# An antibody Fv against a putative signal transducing protein from Gudongella

The binder covers a largely hydrophobic helical surface of the target, bordered by loops and acidic side chains. The target is a putative signal transducing protein from Gudongella, and the sequence shown may be just one domain of it.

Target sequence: MDDKLELVALTEVENEFVLGIVTAILKDNGIPFIIKNKGSGGYMRIVTGSSPYGSSIMVEKSMLERARELITPLIEE

Starting Fv: VH: QVQLVQSGSELKKPGASVKVSCKASGYTFTNSVLHWVRQAPGQGLEWMGWIIAKTGSTTYADDFKGRFVFSLDTSVSTAYLQISSLKAEDTAVYYCARDNLKKLTFPYWGQGTLVTVSS VL: DIVMTQSPLSLPVTPGEPASISCKSSQSWLSDEQLKKSLAWYLQKPGQSPQLLIYWASNRASGVPDRFSGSGSGTDFTLKISRVEAEDVGVYYCKQRNKGVAFGQGTKLEIK

Predicted complex (target, then binder):
């Protein structure tokens, strides 16, 4: 069986404020994540402190449903 | 329906402390970010910072780092603003507001709490 | 620091006439989409809390009359009222955010 970690997109965020809130909740709940910047977003974040093309928050596939349960009521309502 | 109901007006002397409450109803309290906004008499709206109801994590605007403390009691769905070492320039209406993180708006506001600091 | 600059700050209007309020953002480093999605307009009627009028620069909030419209590109945004009514009096604020939140100075709309 394939034991590799498979990262999948949890949500897309274009605002640094929302990014900070979602990642804080994931961290507090022990859900590993990485932030994938779109296009030249990584460079712009370093230079300006924000990503003009937005970011994807990636979680391990087995944690996706738990992560959705934590953040969807907050960001979709 | 979503409601934010704040505590009543306060009259304080310089150097005292005040604690303003903001009780939420009509939604799951821990599914919110709450903001505090100040409006001095005859002045505009001034963002003070926020608190994440799920974690208690706070962020303060630069001018409000120090004497201003946000807290909450999730058992009664209530957020608090505490101001210590009150000064005359703290005289203002203080609002709580609920964030809508999808729209990046404040669609729900408390009625405001007037805090008057006078000798 | 986010600075939102509104003009005019005082806007006397004859009932039935149009009104237009400008708002400029200091966040020139953001994309057009980020600027629009974080831009909202609020009305604070006399003695009341602020109420949401427009989100995402141009979308009316629920219950807001269609005489209110928002537009903008880049860092420049406009709120228009096609025909001002007496109930429209109050102070209008634009608001934008990134890591923090900033309100414009407010535009006081009055009936003359």
């Amino acid at each position: 069986m394939d034991d590799k970690l498979e990262l999948v997109a949890l949500t897309e965020v274009e605002n640094e404020f929302v990014l900070g809130i979602v990642t804080a909740i994931l961290k507090d709940n022990g859900i590993p994540f990485i932030i994938k910047n779109k296009g030249s977003g990584g460079y712009m974040r370093i230079v300006t402190g924000s990503s003009p093309y937005g970011s994807s928050i990636m979680v391990e596939k087995s944690m996706l449903e738990r992560a959705r349960e934590l953040i969807t009521p907050l960001i979709e309502e | 329906q979503v409601q934010l109901v704040q505590s009543g007006s306060e009259l304080k002397k310089p150097g005292a402390s005040v604690k303003v409450s903001c009780k939420a109803s009509g939604y799951t309290f821990t599914n919110s970010v709450l903001h505090w906004v100040r409006q001095a008499p005859g002045q505009g709206l001034e963002w003070m910072g926020w608190i994440i109801a799920k974690t208690g994590s706070t962020t303060y605007a630069d001018d409000f780092k120090g004497r201003f403390v946000f807290s909450l009691d999730t058992s009664v769905s209530t957020a608090y603003l505490q101001i210590s070492s009150l000064k005359a320039e703290d005289t203002a209406v203080y609002y709580c507001a609920r964030d809508n993180l999808k729209k990046l708006t404040f669609p729900y506001w408390g009625q405001g709490t007037l805090v008057t600091v006078s000798s | 620091d986010i600075v939102m600059t509104q003009s005019p700050l005082s806007l006397p209007v004859t009932p039935g006439e149009p009104a237009s309020i400008s708002c400029k953002s200091s966040q020139s480093w953001l994309s057009d989409e980020q600027l629009k999605k974080s831009l909202a307009w609020y009305l604070q009627k006399p003695g009341q809390s602020p109420q949401l009028l427009i989100y995402w620069a141009s979308n009316r909030a629920s219950g807001v009359p269609d005489r209110f419209s928002g537009s903008g590109s880049g860092t420049d945004f406009t709120l228009k009222i096609s025909r001002v009514e007496a109930e429209d009096v109050g102070v209008y604020y634009c608001k934008q955010r990134n890591k923090g939140v900033a309100f414009g100075q407010g535009t006081k709309l009055e009936i003359k």

All structures and binding effects here are predicted by a model, and none is an experimental finding. Residues are numbered sequentially along each chain, without an antibody numbering scheme. Each step makes its replacements in the best design so far and is judged against that design.

## The light-chain loops and heavy-chain CDR-H1

Step 1 makes light-chain Q34W, and predicted engagement of the target wanes. The glutamine hydrogen-bonds to the backbone of target E14 and S51 and rests against E14 and P52. The variant cannot be placed reliably, so its contacts are unknown, but a large, rigid indole may fit poorly between these target loops. The starting design stays.

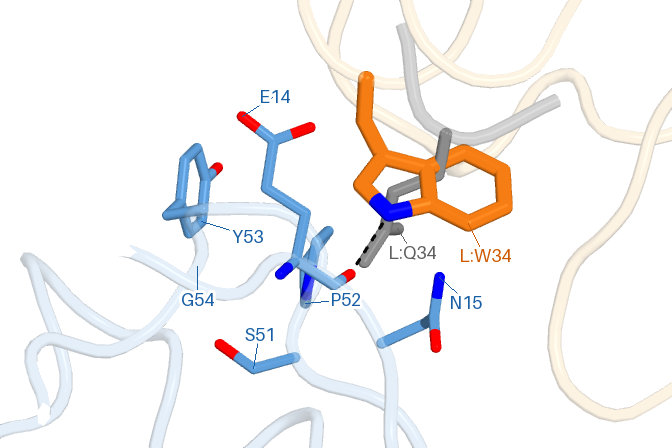
Light-chain Q34W near target E14, S51 and P52, with the old side chain in gray, the new one in orange and target residues in blue. Dashes in these pictures mark polar contacts in a single prediction; the text counts only contacts that most of the models share.

Step 2 pairs light-chain S31F with K99T, giving a predicted binder about equivalent to the best design so far. The phenylalanine gives up serine's hydrogen bond to the target P52 backbone but lies against both P52 and M44, while position 99 stays marginal. Light-chain Q34 trades its bond to the target E14 backbone for one to S50, and light-chain E33 no longer sits near target E14. These shifts may cancel, and neither replacement is kept.

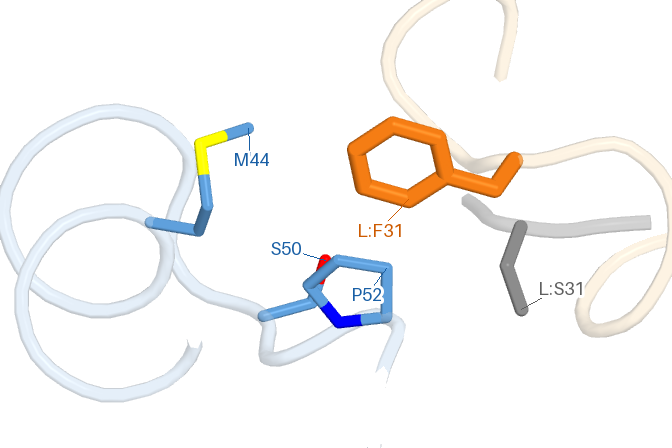
Light-chain S31F with target M44, S50 and P52.

With heavy-chain N31L and S32T in step 3, the binder is expected to bind less tightly. Beforehand, N31 rests on target P73 and S32 only grazes target L74. The variant's modelled complex is too uncertain to explain the loss or assign it to either replacement, and both are dropped.

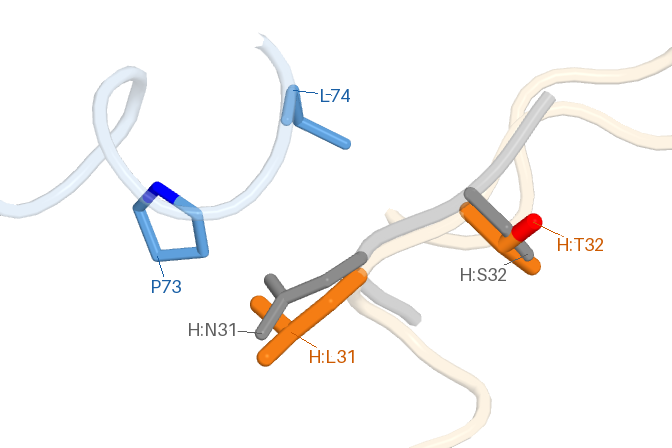
Heavy-chain N31L and S32T beside target P73 and L74.

Introducing light-chain E33Q and Q34R in step 4 is predicted to leave binding essentially intact. E33Q removes a negative charge near target E14 and leaves that position without a lasting contact. The arginine retains the hydrogen bonds to the target backbone at E14 and S51 and adds one at P52. Although this chemistry looks favorable, it brings no clear advantage, and the pair is not adopted.

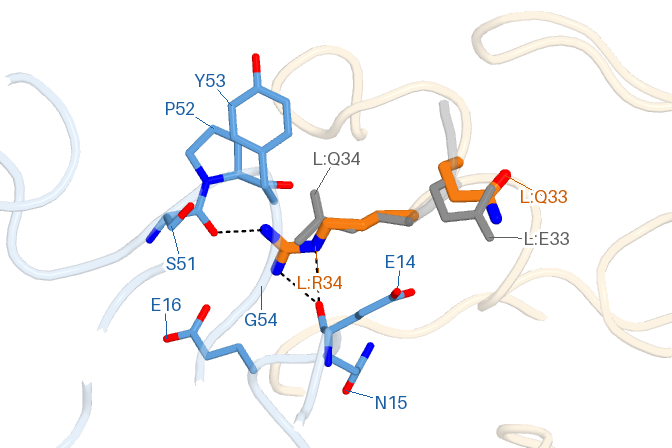
Light-chain E33Q and Q34R with target E14, S51 and P52.

## The heavy-chain loops over the helices

Step 5 brings heavy-chain N100D and L101F, and predicted affinity is lost as a result. N100 hydrogen-bonds to the backbone of target E77, while L101 sits among target F17, V18, I21, L74 and I75. No dependable structure emerges for the variant. An acid near target E77 or a rigid ring in the leucine's space could each be responsible, and the starting design remains.

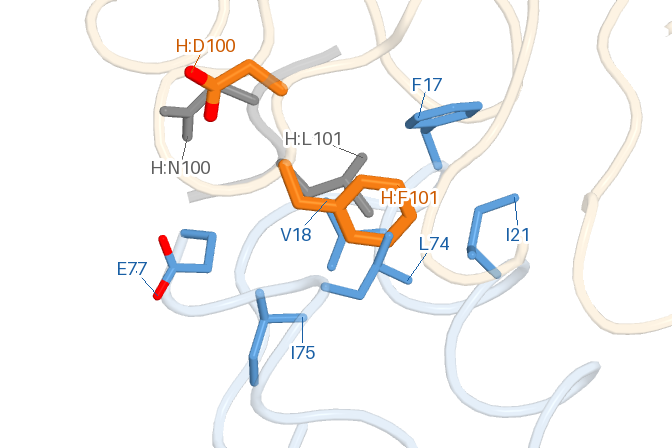
Heavy-chain N100D and L101F with target F17, V18, I21, L74, I75 and E77.

With heavy-chain T55I in step 6, affinity for the target is expected to increase. Threonine touches only target D28, whereas isoleucine also reaches A24 and I25 on the preceding helical turn. A larger, wholly nonpolar side chain probably covers this hydrophobic stretch better. T55I is carried forward.

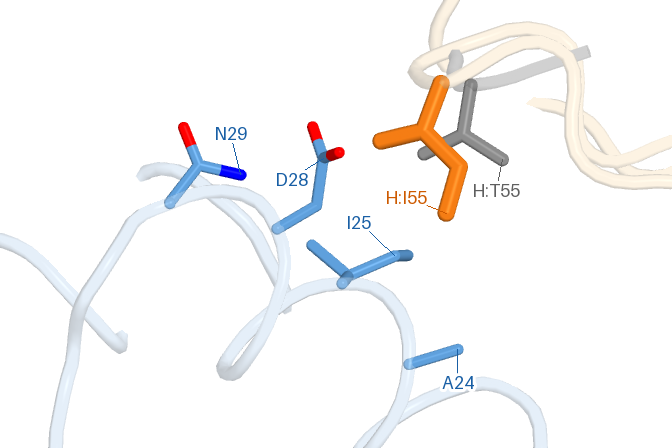
Heavy-chain T55I beside target A24, I25, D28 and N29.

Step 7 combines heavy-chain L101M with light-chain W29D, and modelled engagement of the target intensifies. Methionine keeps the contacts with target I21, L74 and I75 and exchanges F17 for V18, perhaps because its flexible chain settles differently among them. Light-chain position 29 remains peripheral. Elsewhere, heavy-chain D99 meets target F17, light-chain N98 bonds to the target E16 backbone, and light-chain K99 leans on that same glutamate. Both replacements are carried forward, though their contributions cannot be separated.

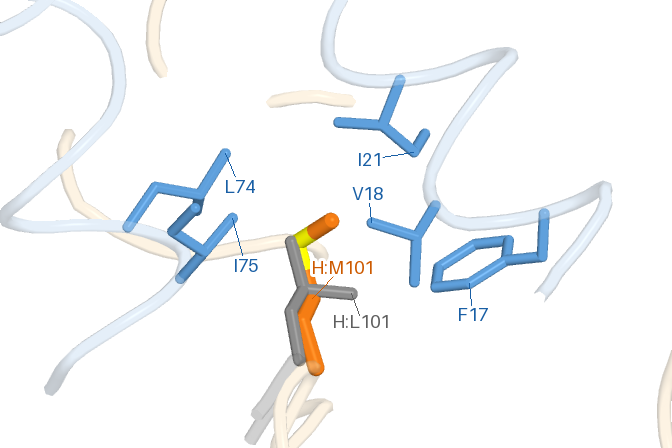
Heavy-chain L101M among target F17, V18, I21, L74 and I75.

In step 8, heavy-chain R98G and N100D make a far poorer predicted binder than the best design so far. Both original residues only skim target E77 in that design. Glycine makes no sustained contact, and aspartate puts a negative charge close to E77. Removing a base while adding an acid plausibly causes repulsion, and glycine may also loosen the loop. The pair is rejected.

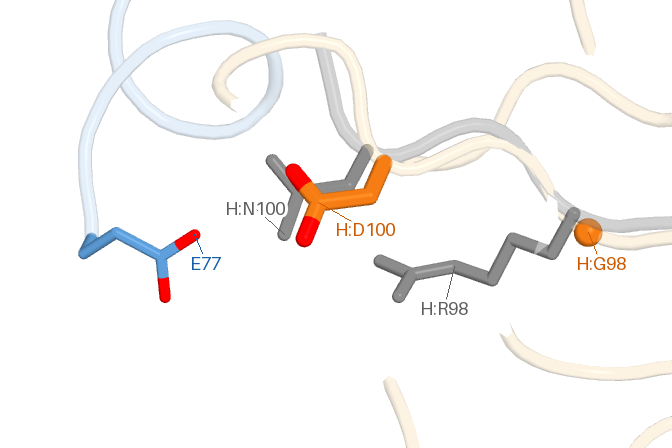
Heavy-chain R98G and N100D near target E77.

With heavy-chain I52V and light-chain Q34R in step 9, the binder is expected to hold the target less tightly. Valine still touches target I21 and I25, and arginine again adds a hydrogen bond to the target P52 backbone, so the contacts do not explain the decline. Valine may fill its space less well, or arginine may behave differently without light-chain E33Q. Neither is retained.

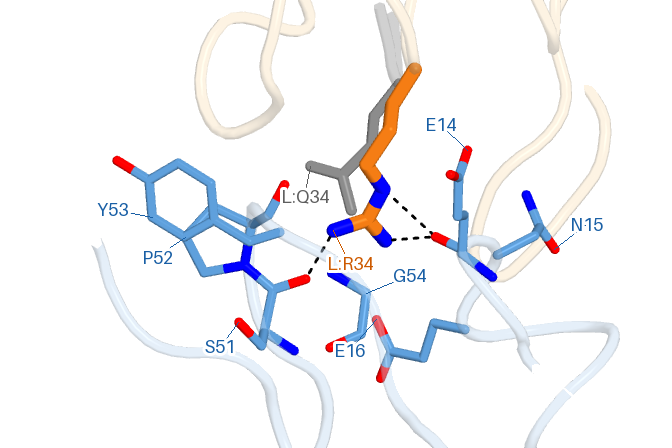
Light-chain Q34R near target E14, S51 and P52.

Introducing heavy-chain I55V in step 10 is predicted to lower binding sharply. Valine keeps target I25 and D28 but no longer reaches A24. Across the interface, light-chain R97 and N98 lose their hydrogen bonds to target N15 and E16. Together with the threonine comparison, this suggests that reach matters here as well as hydrophobicity, although the local change hardly explains so large a drop. Isoleucine stays.

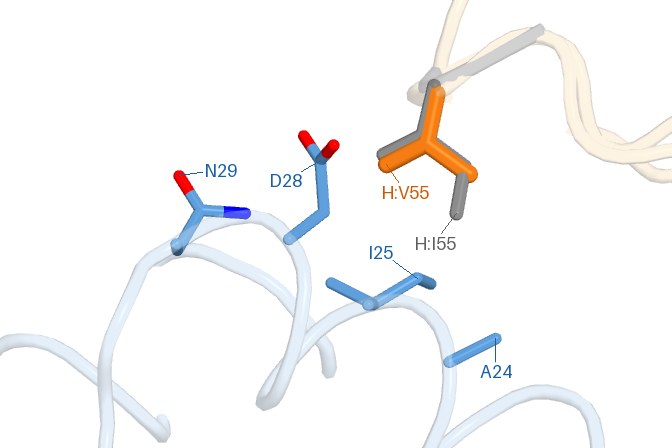
Heavy-chain I55V with target A24, I25, D28 and N29.

## Around target E14, N15 and F17

Step 11 makes heavy-chain S32A and light-chain R97T, and the result is a gain in predicted affinity. Alanine grazes target L74 as serine does. Threonine keeps arginine's contact with target F17 and the hydrogen bond from its own backbone to target N15. The differences appear elsewhere: heavy-chain N100 regains its bond to the target E77 backbone, and light-chain N98 settles against target E16. The benefit may come from how the loops sit, but neither replacement can be credited alone. Both are carried forward.

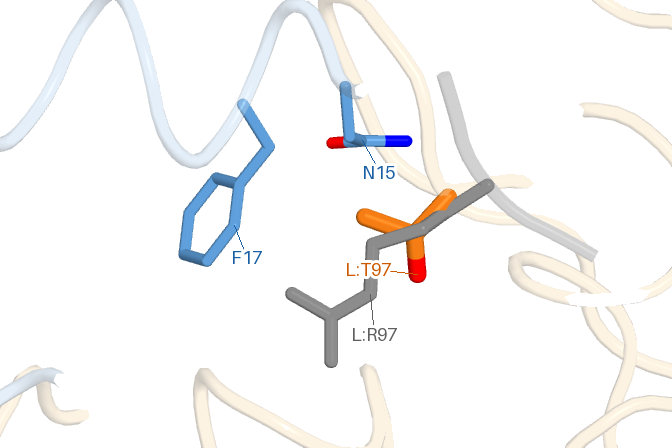
Light-chain R97T beside target N15 and F17.

With light-chain Q34V and K37H in step 12, affinity is expected to stay about where it is. Valine touches target E14 but loses glutamine's hydrogen bonds, and histidine replaces the salt bridge to E14 with a hydrogen bond and packing. Light-chain S31 may compensate through a backbone-to-backbone bond with target P52 and a contact with Y53. The best design so far is unchanged.

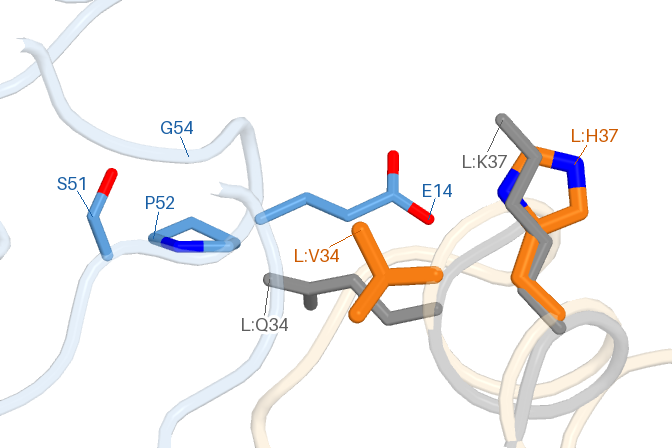
Light-chain Q34V and K37H with target E14, S51, P52 and G54.

## The hydrophobic face and its margins

Step 13 pairs heavy-chain N31S with M101L, and computed engagement of the target wanes steeply. Serine only brushes target P73, where asparagine makes full contact. Methionine at this stage touches target F17, V18, I21, L74 and I75, while leucine misses V18 and I75. Heavy-chain V33 and D99 also lose target F17, though light-chain V101 gains it. This fits a preference for methionine, but N31S may share the blame, and both replacements are discarded.

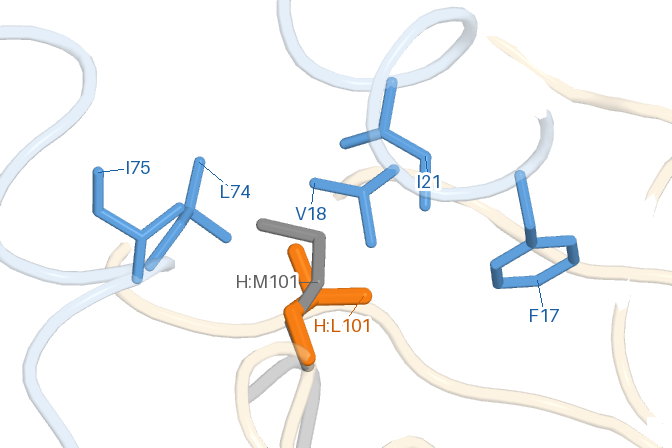
Heavy-chain M101L among target F17, V18, I21, L74 and I75.

In step 14, heavy-chain L104I and light-chain D29E give a binder predicted to be on a par with the best design so far. Isoleucine lies against target N15 just as leucine does, and light-chain position 29 goes from a glancing contact with target S50 to none that persists. These conservative replacements seem to disturb little, and they are not kept.

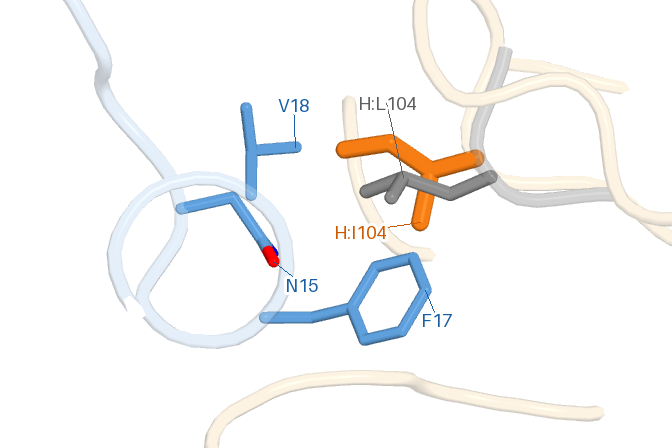
Heavy-chain L104I near target N15, F17 and V18.

With heavy-chain V33D and D99E in step 15, the binder is expected to bind much less tightly. Valine sits against target F17 and I21, whereas the new aspartate makes only faint contact with I21 and L74. The longer acid at heavy-chain position 99 also loses close contact with target F17. Placing a charge against this nonpolar surface is a likely cost of V33D, though its effect is not isolated. Neither replacement is adopted.

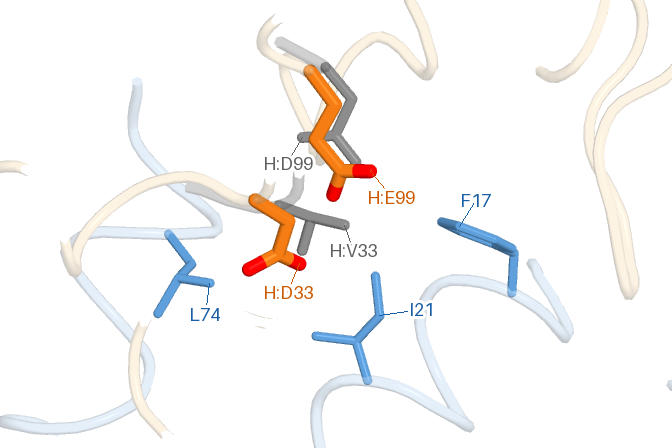
Heavy-chain V33D and D99E with target F17, I21 and L74.

Introducing heavy-chain I52L and I55P in step 16 is predicted to lower binding greatly. Leucine keeps target I21 and I25 and adds L74, but proline loses A24 and I25 and touches only D28. Heavy-chain K54, N100 and M101 also lose interactions with target L70, E77 and I75, respectively. Proline's short reach and constrained backbone are plausible causes, without ruling out the leucine. Both isoleucines stay.

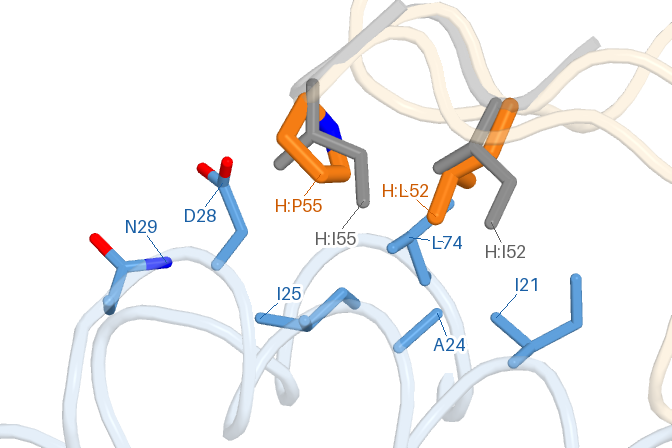
Heavy-chain I52L and I55P with target I21, A24, I25, D28 and L74.

## Light-chain CDR-L1 at target E14

Step 17 makes light-chain Q34V and K37R, and predicted affinity stays roughly level. Arginine preserves the salt bridge to target E14 and also lies against that residue. Valine again forfeits glutamine's hydrogen bonds, while light-chain S31 again gains a backbone-to-backbone bond with target P52. This edge appears to accept several arrangements, and the pair is not carried forward.

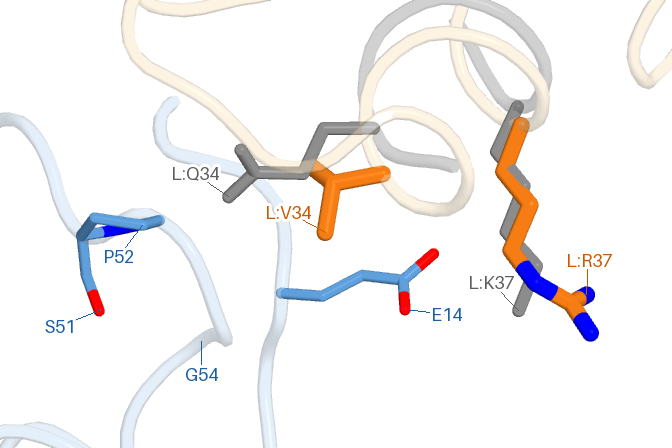
Light-chain Q34V and K37R near target E14, S51, P52 and G54.

Step 18 makes light-chain K37T, and predicted affinity is neither clearly gained nor lost. The salt bridge to target E14 disappears, threonine finds no stable contact, and heavy-chain N100 loses its bond to the target E77 backbone. The bridge therefore seems to contribute little, perhaps because water competes for both charges. Lysine stays.

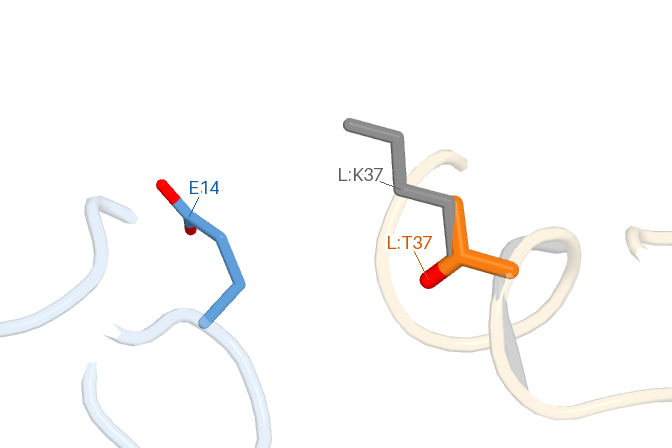
Light-chain K37T beside target E14.

## The interface as a whole

The best design overall is the one from step 11, carrying heavy-chain S32A, T55I and L101M with light-chain W29D and R97T. It is predicted to bind far better than the starting Fv, and its interface is modelled with confidence.

Final Fv: VH: QVQLVQSGSELKKPGASVKVSCKASGYTFTNAVLHWVRQAPGQGLEWMGWIIAKIGSTTYADDFKGRFVFSLDTSVSTAYLQISSLKAEDTAVYYCARDNMKKLTFPYWGQGTLVTVSS VL: DIVMTQSPLSLPVTPGEPASISCKSSQSDLSDEQLKKSLAWYLQKPGQSPQLLIYWASNRASGVPDRFSGSGSGTDFTLKISRVEAEDVGVYYCKQTNKGVAFGQGTKLEIK

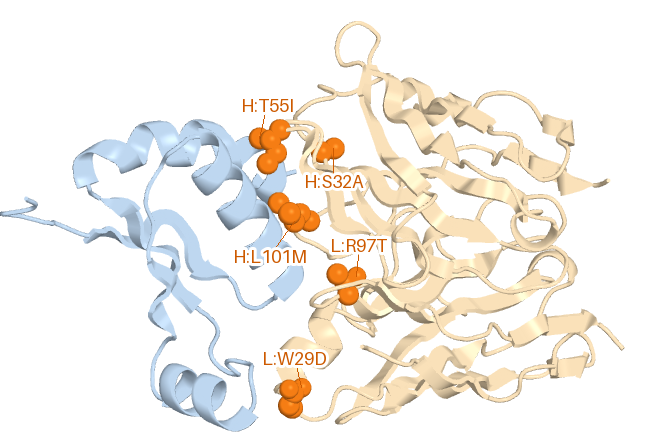
The whole final complex, with the target in pale blue, the binder in pale orange and the side chains that differ from the start as orange spheres.

The predictions favor close nonpolar coverage of the target's helices. The clearest preference is isoleucine at heavy-chain position 55, which spans target A24, I25 and D28 and beats both threonine and valine in single replacements. Methionine at heavy-chain position 101 appears to suit the patch formed by target F17, V18, I21, L74 and I75, though that evidence comes from paired replacements. Heavy-chain V33, H35, W50 and I52 complete the cover over target F17, I21 and I25. Heavy-chain S32A and light-chain R97T are supported only together, as is light-chain W29D with heavy-chain L101M.

The polar edges differ. Near target E77, the predictions favor keeping basic R98 and neutral N100 on the heavy chain, which form a salt bridge and a hydrogen bond to its backbone in the final model. Heavy-chain N31 is also worth keeping against target P73, since both pairs that replace it fare worse. Near target E14, the light chain accepts varied side chains, and neither an extra hydrogen bond nor the salt bridge makes a clear difference to predicted binding.

The predictions argue directly against shortening heavy-chain I55 and against tryptophan at light-chain position 34. From paired replacements, they also discourage aspartate at heavy-chain positions 33 and 100 and, on the same chain, proline at 55, glycine at 98 and phenylalanine at 101.